# Reading a nanobody interface, one variant at a time

Our target is annotated as a response regulator from the Terrabacteria group, with a CheY-like receiver domain and a winged-helix DNA-binding domain. The chain shown here may be only one of those domains.

Target sequence: MTKPMKYRDLVRLLKNAGFVFAREGKGDHEVWEHPELSRPVILTQTREISPAVTRIALKAIEQLSKNA

The binder is a nanobody, and its residues are numbered sequentially along the chain, not by an antibody scheme.

Starting design: QVQLVETGGGLVQAGGSLRLSCAASGRTSDIFTIAWFRQAPGTEREFVALIEYLGSTNYADSVKGRFVISRDNDKNMAYLQMNSLKSEDTAIYYCGARPAPPRSGYDNPSFYDYWGQGTQVTVSS

A model of the two together, with the target as the first chain:
Amino acid sequence: MTKPMKYRDLVRLLKNAGFVFAREGKGDHEVWEHPELSRPVILTQTREISPAVTRIALKAIEQLSKNA
Amino acid sequence: QVQLVETGGGLVQAGGSLRLSCAASGRTSDIFTIAWFRQAPGTEREFVALIEYLGSTNYADSVKGRFVISRDNDKNMAYLQMNSLKSEDTAIYYCGARPAPPRSGYDNPSFYDYWGQGTQVTVSS
């Protein structure tokens, strides 16, 4: 079961995998993109990222090994 | 910096089991993929198994059905349960780690950034 993750830690994982910050979305959201993936990762601008958003982000990172 | 330490190696009879542990410390947020490799004398370091942060796994064909990799992200631990051991499993086992999933060459040790010192597994007949 995925636990919540601090924004700083999740962003580090995203950057390590080659995601880049693309733009701010509506509200408090950030859009993170990877050139090999069509679907972006959307993060809330919060200190701690919810379990659901954390799992979505981690799954996007893992998809990169499947696309190779 | 990330430090990895393997434990659990030893001498075991063929058909037996061992459980290896890989303890990570330091900047553990730099660990997304953890893998086990092994090396027998006179051979290259050979891929055994990997596990991603969310638990997706890959296994070398030679160990499928006998070895199970797992991890505990809260404890920064990875484990290799080795069952039905054979003499050809004799090797030094190393855990390796990298900050993102391997894009290709997951079985190539040069794509892993951090390594432990290894633990000896010896399977006697």

Every structure and every outcome in this talk is computed from modelled interfaces; nothing here has been measured at the bench.

So how does the starting design sit? It lies against two helical stretches of the target, one around Asp9 to Ala17 and the other from Arg55 to Lys66, with help from nearby loops. From CDR1, Arg27 packs on target Arg12, Asp30 forms a salt bridge with that same arginine and hydrogen-bonds to Asn16, and Phe32 packs on Ile61 and Glu62. From CDR2, Glu52 packs on Glu62, Tyr53 covers Met5 and Leu58, Leu54 packs on Leu58, Lys59 and Glu62, and Ser56 hydrogen-bonds to Glu62. From CDR3, Pro99, Ala100 and Pro101 line the surface between the helices, while Arg103 forms a salt bridge with Glu36. In the framework, Asp74 pairs with Lys3.

Each variant below changes two residues of the running best. As we go, try guessing the outcome from the heading.

## F32T + P101G

Grafting F32T + P101G onto the running best is predicted to loosen its grip on the target by a wide margin, so neither mutation is kept. In the running best, Phe32 in CDR1 packs on target Ile61 and Glu62, and Pro101 in CDR3 packs on Ile61 and Ser65. The variant has no reliable modelled pose, so its new contacts can't be read. A likely reason is lost bulk: threonine and glycine both offer less nonpolar surface around Ile61.

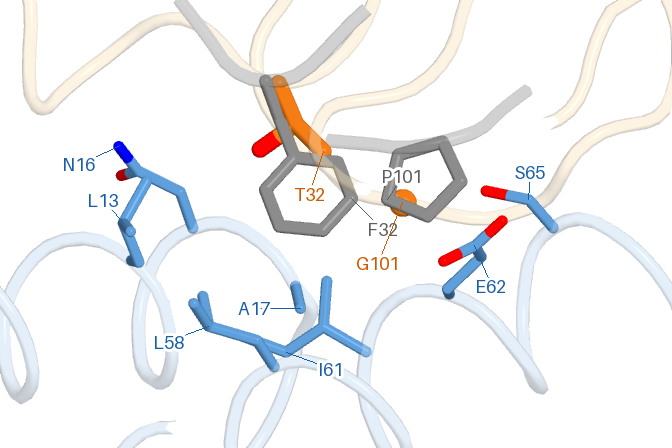
Close-up of F32T + P101G near target Ile61, Glu62 and Ser65, with the old side chains gray, the new ones orange and the target's residues blue. These views use one predicted model apiece and draw its polar contacts as dashes; the text counts only contacts that most of the models share.

## Y53H + P102R

Annotation for the binder: Y53H + P102R is predicted to make it bind the target about as well as before, so the running best stays. His53 in CDR2 still packs on target Leu58 but gives up Met5. Arg102 in CDR3 makes only marginal contact with Leu64 and Ser65, much as proline did with Ser65. Elsewhere, the binder's Ser29 now packs on Asp9, and Arg103 reaches the backbone of Lys66. Perhaps these small gains offset the lost Met5 contact.

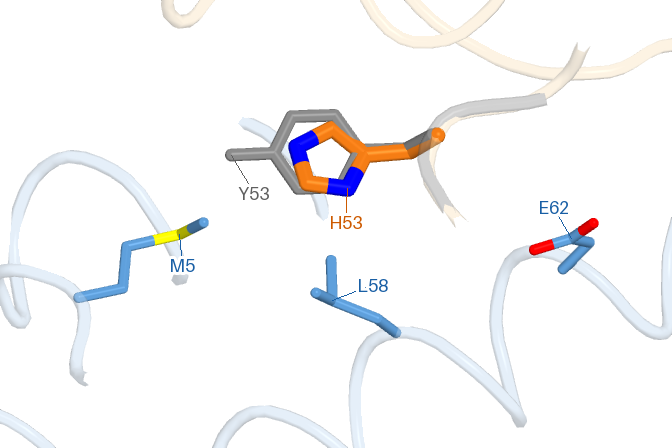
Close-up of Y53H beside target Met5, Leu58 and Glu62.

## Y53N + L54S

For Y53N + L54S, the model expects binding to fall steeply, and the running best is unchanged. These neighbors sit at the tip of CDR2. Tyr53 packs on target Met5 and Leu58; Leu54 packs on Leu58, Lys59 and Glu62, and its backbone hydrogen-bonds to Glu62. The variant's own pose is too uncertain to interpret. Both replacements are smaller and more polar, which probably suits the nonpolar surface of Leu58 poorly, though the pair can't tell us which one costs more.

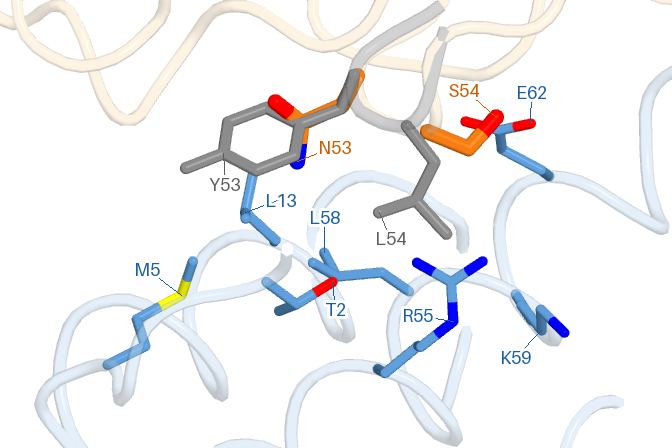
Close-up of Y53N + L54S, laid onto the earlier design's pose, near target Met5, Leu58, Lys59 and Glu62.

## L54I + R103N

Grafting L54I + R103N onto the running best is predicted to loosen its grip on the target greatly, and both mutations are dropped. Leu54 holds the CDR2 contacts we just met. Arg103 in CDR3 forms a salt bridge with target Glu36 and packs on Leu64. No trustworthy pose emerges for the pair. Isoleucine is still nonpolar, while asparagine carries no charge to pair with Glu36, so the lost salt bridge is a plausible part of the cost. The two effects remain tangled.

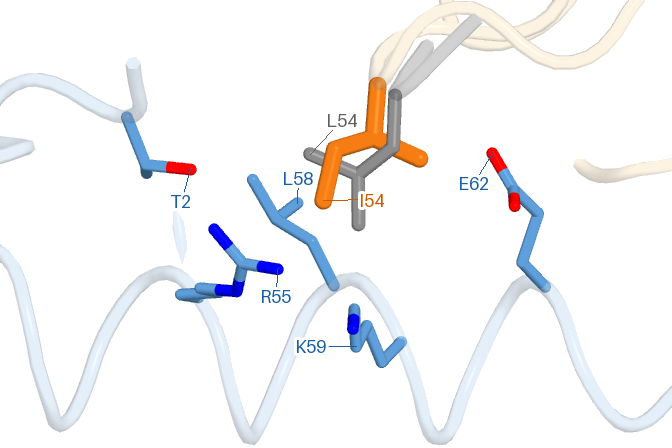
Close-up of L54I near target Leu58, Lys59 and Glu62.

## D30Q + R103F

Annotation for the binder: D30Q + R103F is predicted to make it bind the target worse, so the running best carries on as it was. Asp30 in CDR1 has a salt bridge with target Arg12 and a hydrogen bond to Asn16; Arg103 has its salt bridge with Glu36. The modelled pose is again unreliable. Still, the chemistry is suggestive: glutamine and phenylalanine are both uncharged, so neither can replace the salt bridge at its position.

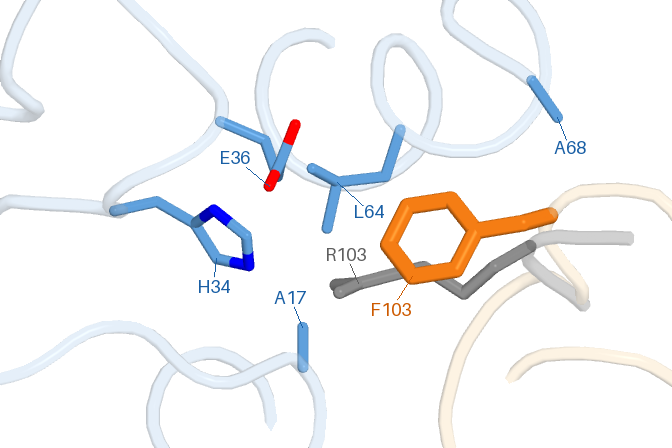
Close-up of R103F near target Glu36, Leu64 and Ala68.

## L54D + S56Y

For L54D + S56Y, the model expects binding to fall a long way, and the running best holds its place. Leu54 packs on target Leu58, Lys59 and Glu62, while Ser56, also in CDR2, hydrogen-bonds to Glu62. We have no dependable pose for the new side chains. Aspartate puts a negative charge where leucine met nonpolar Leu58 and acidic Glu62, a probable mismatch. Tyrosine keeps a hydroxyl but is much larger than serine, and its share of the loss is unknown.

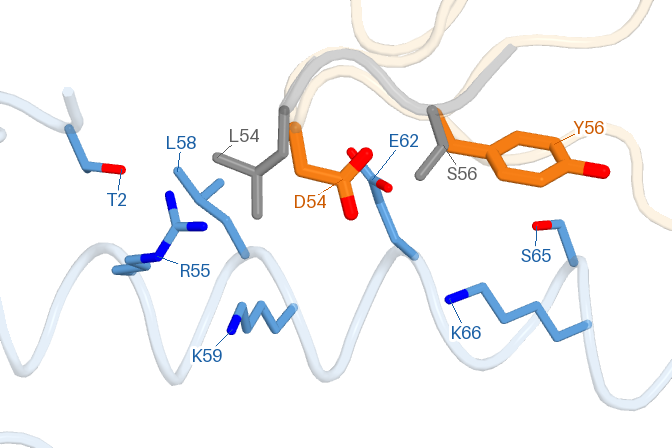
Close-up of L54D + S56Y, laid onto the earlier design's pose, near target Leu58, Lys59, Glu62 and Lys66.

## F32L + R103L

Grafting F32L + R103L onto the running best is predicted to loosen its grip on the target severely, so we keep Phe32 and Arg103. Phe32 packs on target Ile61 and Glu62, and Arg103 pairs with Glu36 and packs on Leu64. The variant's contacts can't be resolved with confidence. Leu103 could remain nonpolar company for Leu64, but it can't form a salt bridge with Glu36. Leu32 keeps the greasy character and loses the aromatic ring, which may also matter.

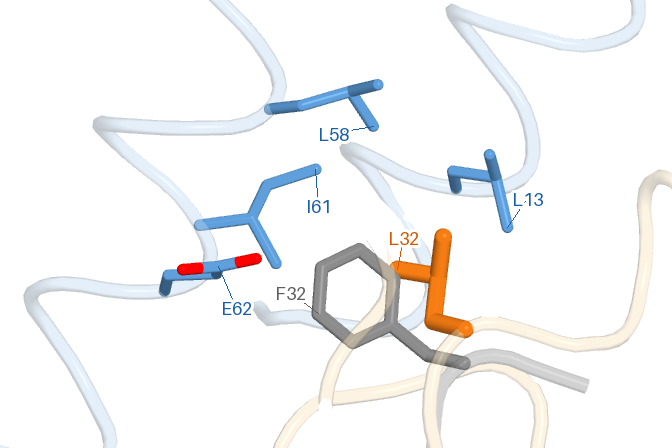
Close-up of F32L near target Leu58, Ile61 and Glu62.

## R27G + E52G

Annotation for the binder: R27G + E52G is predicted to make it bind the target far worse, and neither glycine is carried forward. In the running best, Arg27 in CDR1 packs on target Arg12 despite their like charges, and Glu52 in CDR2 packs on Glu62, another like-charged neighbor. You might have expected relief from removing those charges. The pose is too uncertain to show what happens instead, but glycine has no side chain to supply the lost packing.

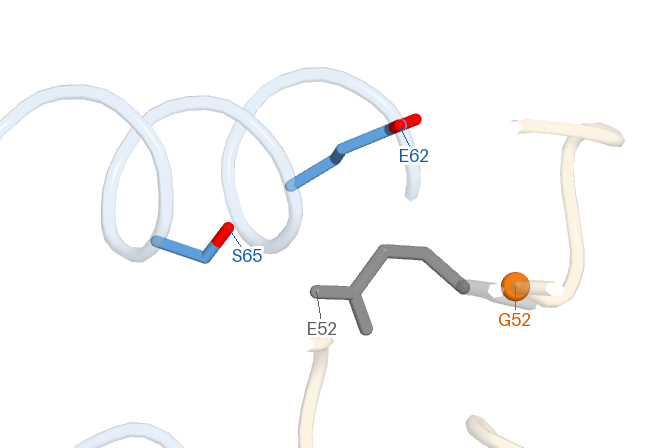
Close-up of E52G near target Glu62 and Ser65.

## S29R + Y53W

For S29R + Y53W, the model expects binding to rise, and this variant becomes the running best, with both mutations carried forward. In CDR2, Trp53 keeps tyrosine's packing on target Met5 and Leu58, adds Leu13, and gains a backbone hydrogen bond to Glu62. In CDR1, Ser29 was only grazing the target; Arg29 packs on Asp9. There are costs too: the binder's Asp30 loses its hydrogen bond to Asn16, and Ala100 no longer packs on Ala17. Tryptophan's larger aromatic surface is a reasonable explanation for the extra packing, but the pair doesn't isolate its effect.

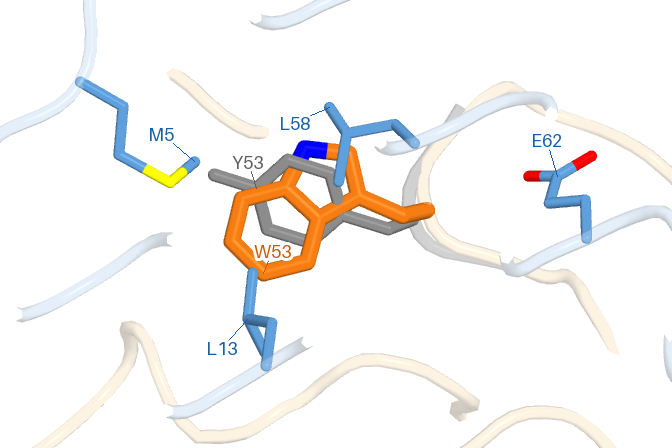
Close-up of Y53W near target Met5, Leu13, Leu58 and Glu62.

## R27S + P101K

Grafting R27S + P101K onto the running best is predicted to loosen its grip on the target dramatically, so the pair is left behind. Arg27 still packs on target Arg12, and Pro101 now packs on Ala17, Ile61 and Leu64. The variant lacks a pose we can trust. Lysine brings a charge to a largely nonpolar patch, a likely penalty, while serine is too short to replace all of arginine's packing surface.

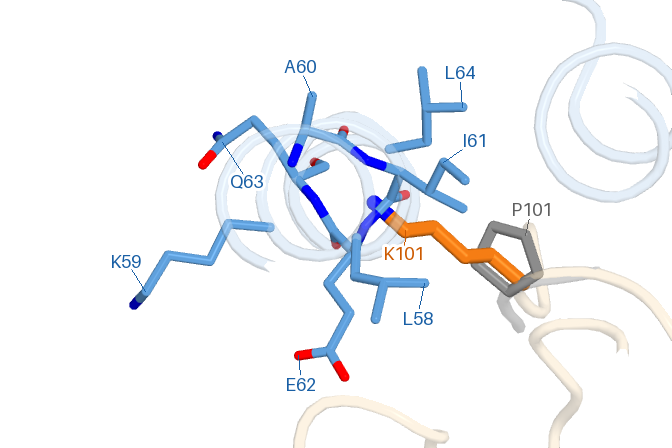
Close-up of P101K, laid onto the earlier design's pose, near target Ile61, Glu62 and Leu64.

## P99Q + P102R

Annotation for the binder: P99Q + P102R is predicted to make it bind the target about equally well, and the running best doesn't change. Both positions are in CDR3. Gln99 packs on target Asn16, just as Pro99 does. Arg102 trades proline's packing on Ser65 for faint contacts with Leu64, Ser65 and Lys66. Around them, Ala100 regains Ala17, but the binder's Asp74 stops packing on Lys3. With contacts both won and lost, a near-even result seems reasonable.

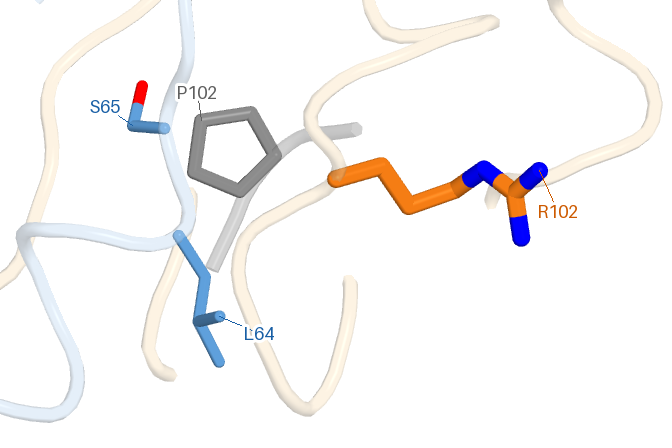
Close-up of P102R near target Leu64 and Ser65.

## E52L + R103T

For E52L + R103T, the model expects binding to fall sharply, and the running best remains. This time the pose can be read. Leu52 still packs on target Glu62 but loses glutamate's hydrogen bond to Ser65. Thr103 loses the salt bridge with Glu36 and the side-chain hydrogen bond to the backbone of Leu64, leaving only light contact with Leu64 and Ala68. Asp30 regains its hydrogen bond to Asn16, evidently not enough to compensate. The lost polar contacts are the likeliest cause.

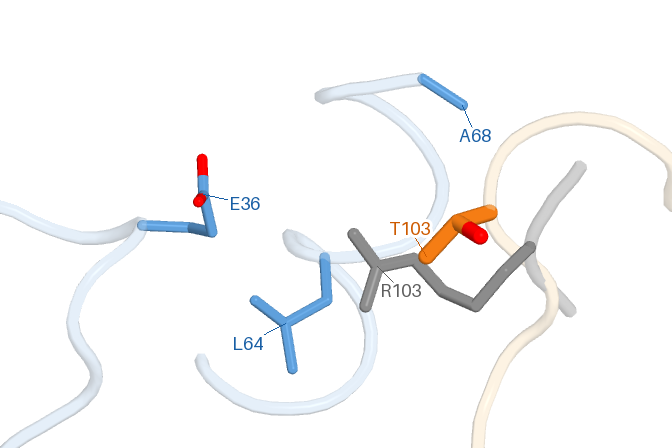
Close-up of R103T near target Glu36, Leu64 and Ala68.

## F32L + S56L

Grafting F32L + S56L onto the running best is predicted to loosen its grip on the target very substantially, so both residues stay as they were. Phe32 packs on target Ile61 and Glu62; Ser56 hydrogen-bonds to Glu62. The new arrangement can't be modelled confidently. Leu56 has no polar side-chain group to restore that hydrogen bond, and Leu32 again lacks the aromatic ring. Either change could contribute.

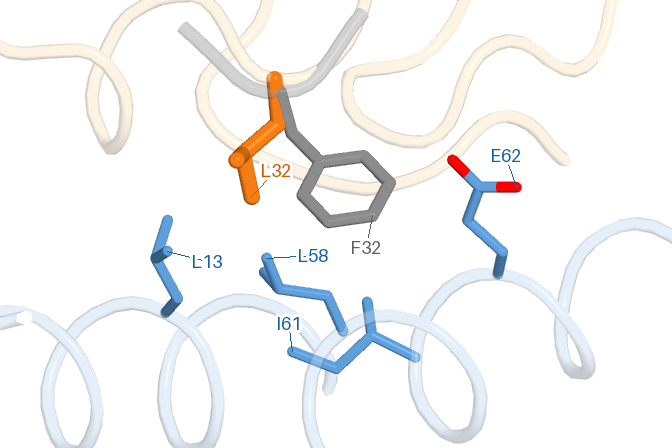
Close-up of F32L, laid onto the earlier design's pose, near target Leu58, Ile61 and Glu62.

## R29S + P99S

Annotation for the binder: R29S + P99S is predicted to make it bind the target better, and the variant becomes the running best. Position 29 returns to its original serine, while Trp53 stays. Ser29 packs on target Asp9 and now hydrogen-bonds to Arg12. In CDR3, Ser99 replaces proline's packing on Asn16 with a hydrogen bond. Meanwhile, Glu52 and Leu54 lose their packing on Glu62, and Leu54 loses its backbone hydrogen bond there. The two new polar contacts may outweigh those losses, but we can't divide the credit.

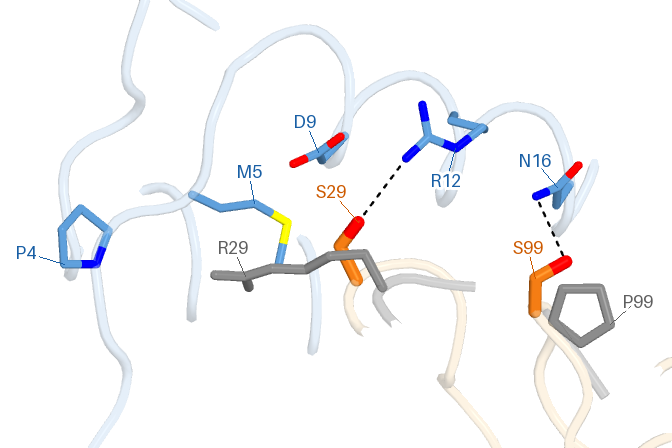
Close-up of R29S + P99S near target Asp9, Arg12 and Asn16.

## S56D + P102Q

For S56D + P102Q, the model expects binding to fall heavily, and the running best is retained. Asp56 gains a salt bridge with target Lys66, which sounds attractive, but it also places a negative charge close to Glu62, where serine had a hydrogen bond. Gln102 keeps proline's packing on Ser65 and adds a backbone hydrogen bond to it. Pro101, though, loses its packing on Ala17. Repulsion from Glu62 is a plausible reason for the drop, though the contacts alone don't settle it.

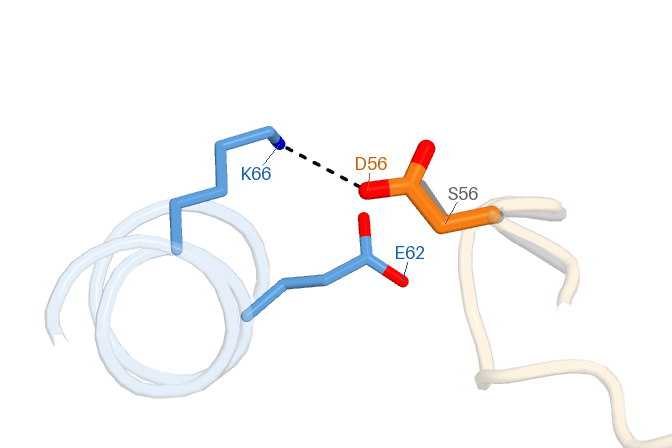
Close-up of S56D near target Glu62 and Lys66.

## F32I + E52Y

Grafting F32I + E52Y onto the running best is predicted to loosen its grip on the target by a large amount, so neither change is adopted. Phe32 now packs on target Leu58, Ile61 and Glu62, while Glu52 hydrogen-bonds to Ser65 despite sitting near like-charged Glu62. No firm pose is available for the replacements. Isoleucine is nonpolar but smaller than phenylalanine and not aromatic, so a poorer fill of this patch is one possible reason.

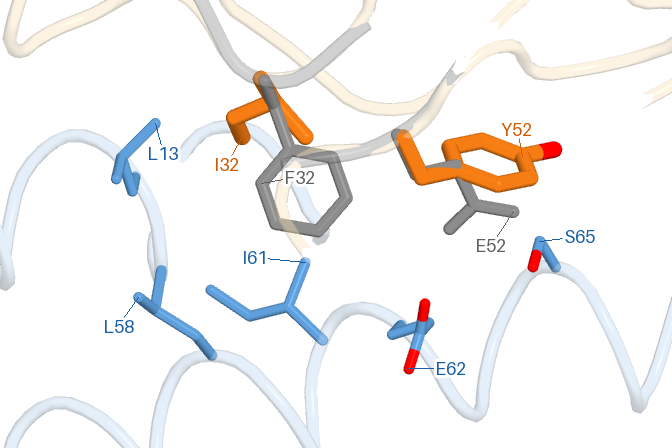
Close-up of F32I + E52Y, laid onto the earlier design's pose, near target Leu58, Ile61, Glu62 and Ser65.

## S29G + L54F

Annotation for the binder: S29G + L54F is predicted to make it bind the target much worse, and the running best survives intact. Phe54 actually touches more than leucine did, packing on target Leu58, Lys59 and Glu62. But Gly29 loses serine's hydrogen bond to Arg12 and only skims its surroundings, and the binder's Trp53 loses Leu13. One inference is that the bulkier Phe54 disturbs its tryptophan neighbor, though the contacts don't fully explain so large a fall.

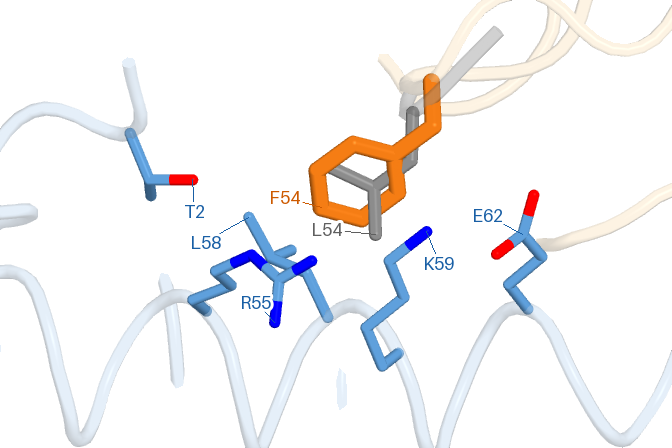
Close-up of L54F near target Leu58, Lys59 and Glu62.

## Where the design ends up

The overall best is the variant that brought in R29S + P99S. Compared with the starting design, it carries just Y53W + P99S, and its predicted binding is far better.

Final design: QVQLVETGGGLVQAGGSLRLSCAASGRTSDIFTIAWFRQAPGTEREFVALIEWLGSTNYADSVKGRFVISRDNDKNMAYLQMNSLKSEDTAIYYCGARSAPPRSGYDNPSFYDYWGQGTQVTVSS

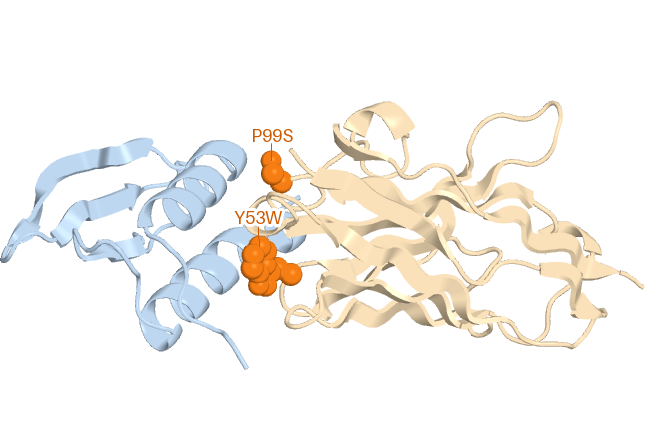
The whole final complex, with the target pale blue, the binder pale orange and the side chains that differ from the start shown as orange spheres.

## What this target wants from a binder

The predictions favor a nonpolar core framed by well-placed polar contacts. At position 53, they favor a broad aromatic side chain against target Met5, Leu13 and Leu58: tryptophan arrives with a gain, histidine roughly holds, and asparagine appears in a steep loss. Phe32 and Leu54 are best left alone. Threonine, leucine and isoleucine all accompany large losses at 32, as do serine, isoleucine, aspartate and phenylalanine at 54. Pro101 also looks worth keeping, since neither glycine nor lysine is tolerated in the pairs tried.

Around that core, the predictions favor keeping Arg103 to pair with target Glu36, because all four uncharged replacements come with losses. Asp30 facing Arg12 looks similar, on the evidence of one pair. Small Ser56 suits Glu62 better than tyrosine, leucine or aspartate in the pairs tested. Glu52 and Arg27 also seem worth preserving, even though each sits near a like charge on the target.

The more forgiving spots are in CDR3. Position 99 accepts glutamine, and serine there can hydrogen-bond to Asn16; position 102 accepts arginine. Position 29 is less clear, since arginine and serine each appear in an improved pair, while glycine appears in a poor one.

What should you avoid? Trimming the nonpolar core, giving up the charge at Arg103, and adding negative charge beside Glu62. And since every variant here changes two residues at once, treat these as strong hints about pairs, not proven verdicts on single mutations.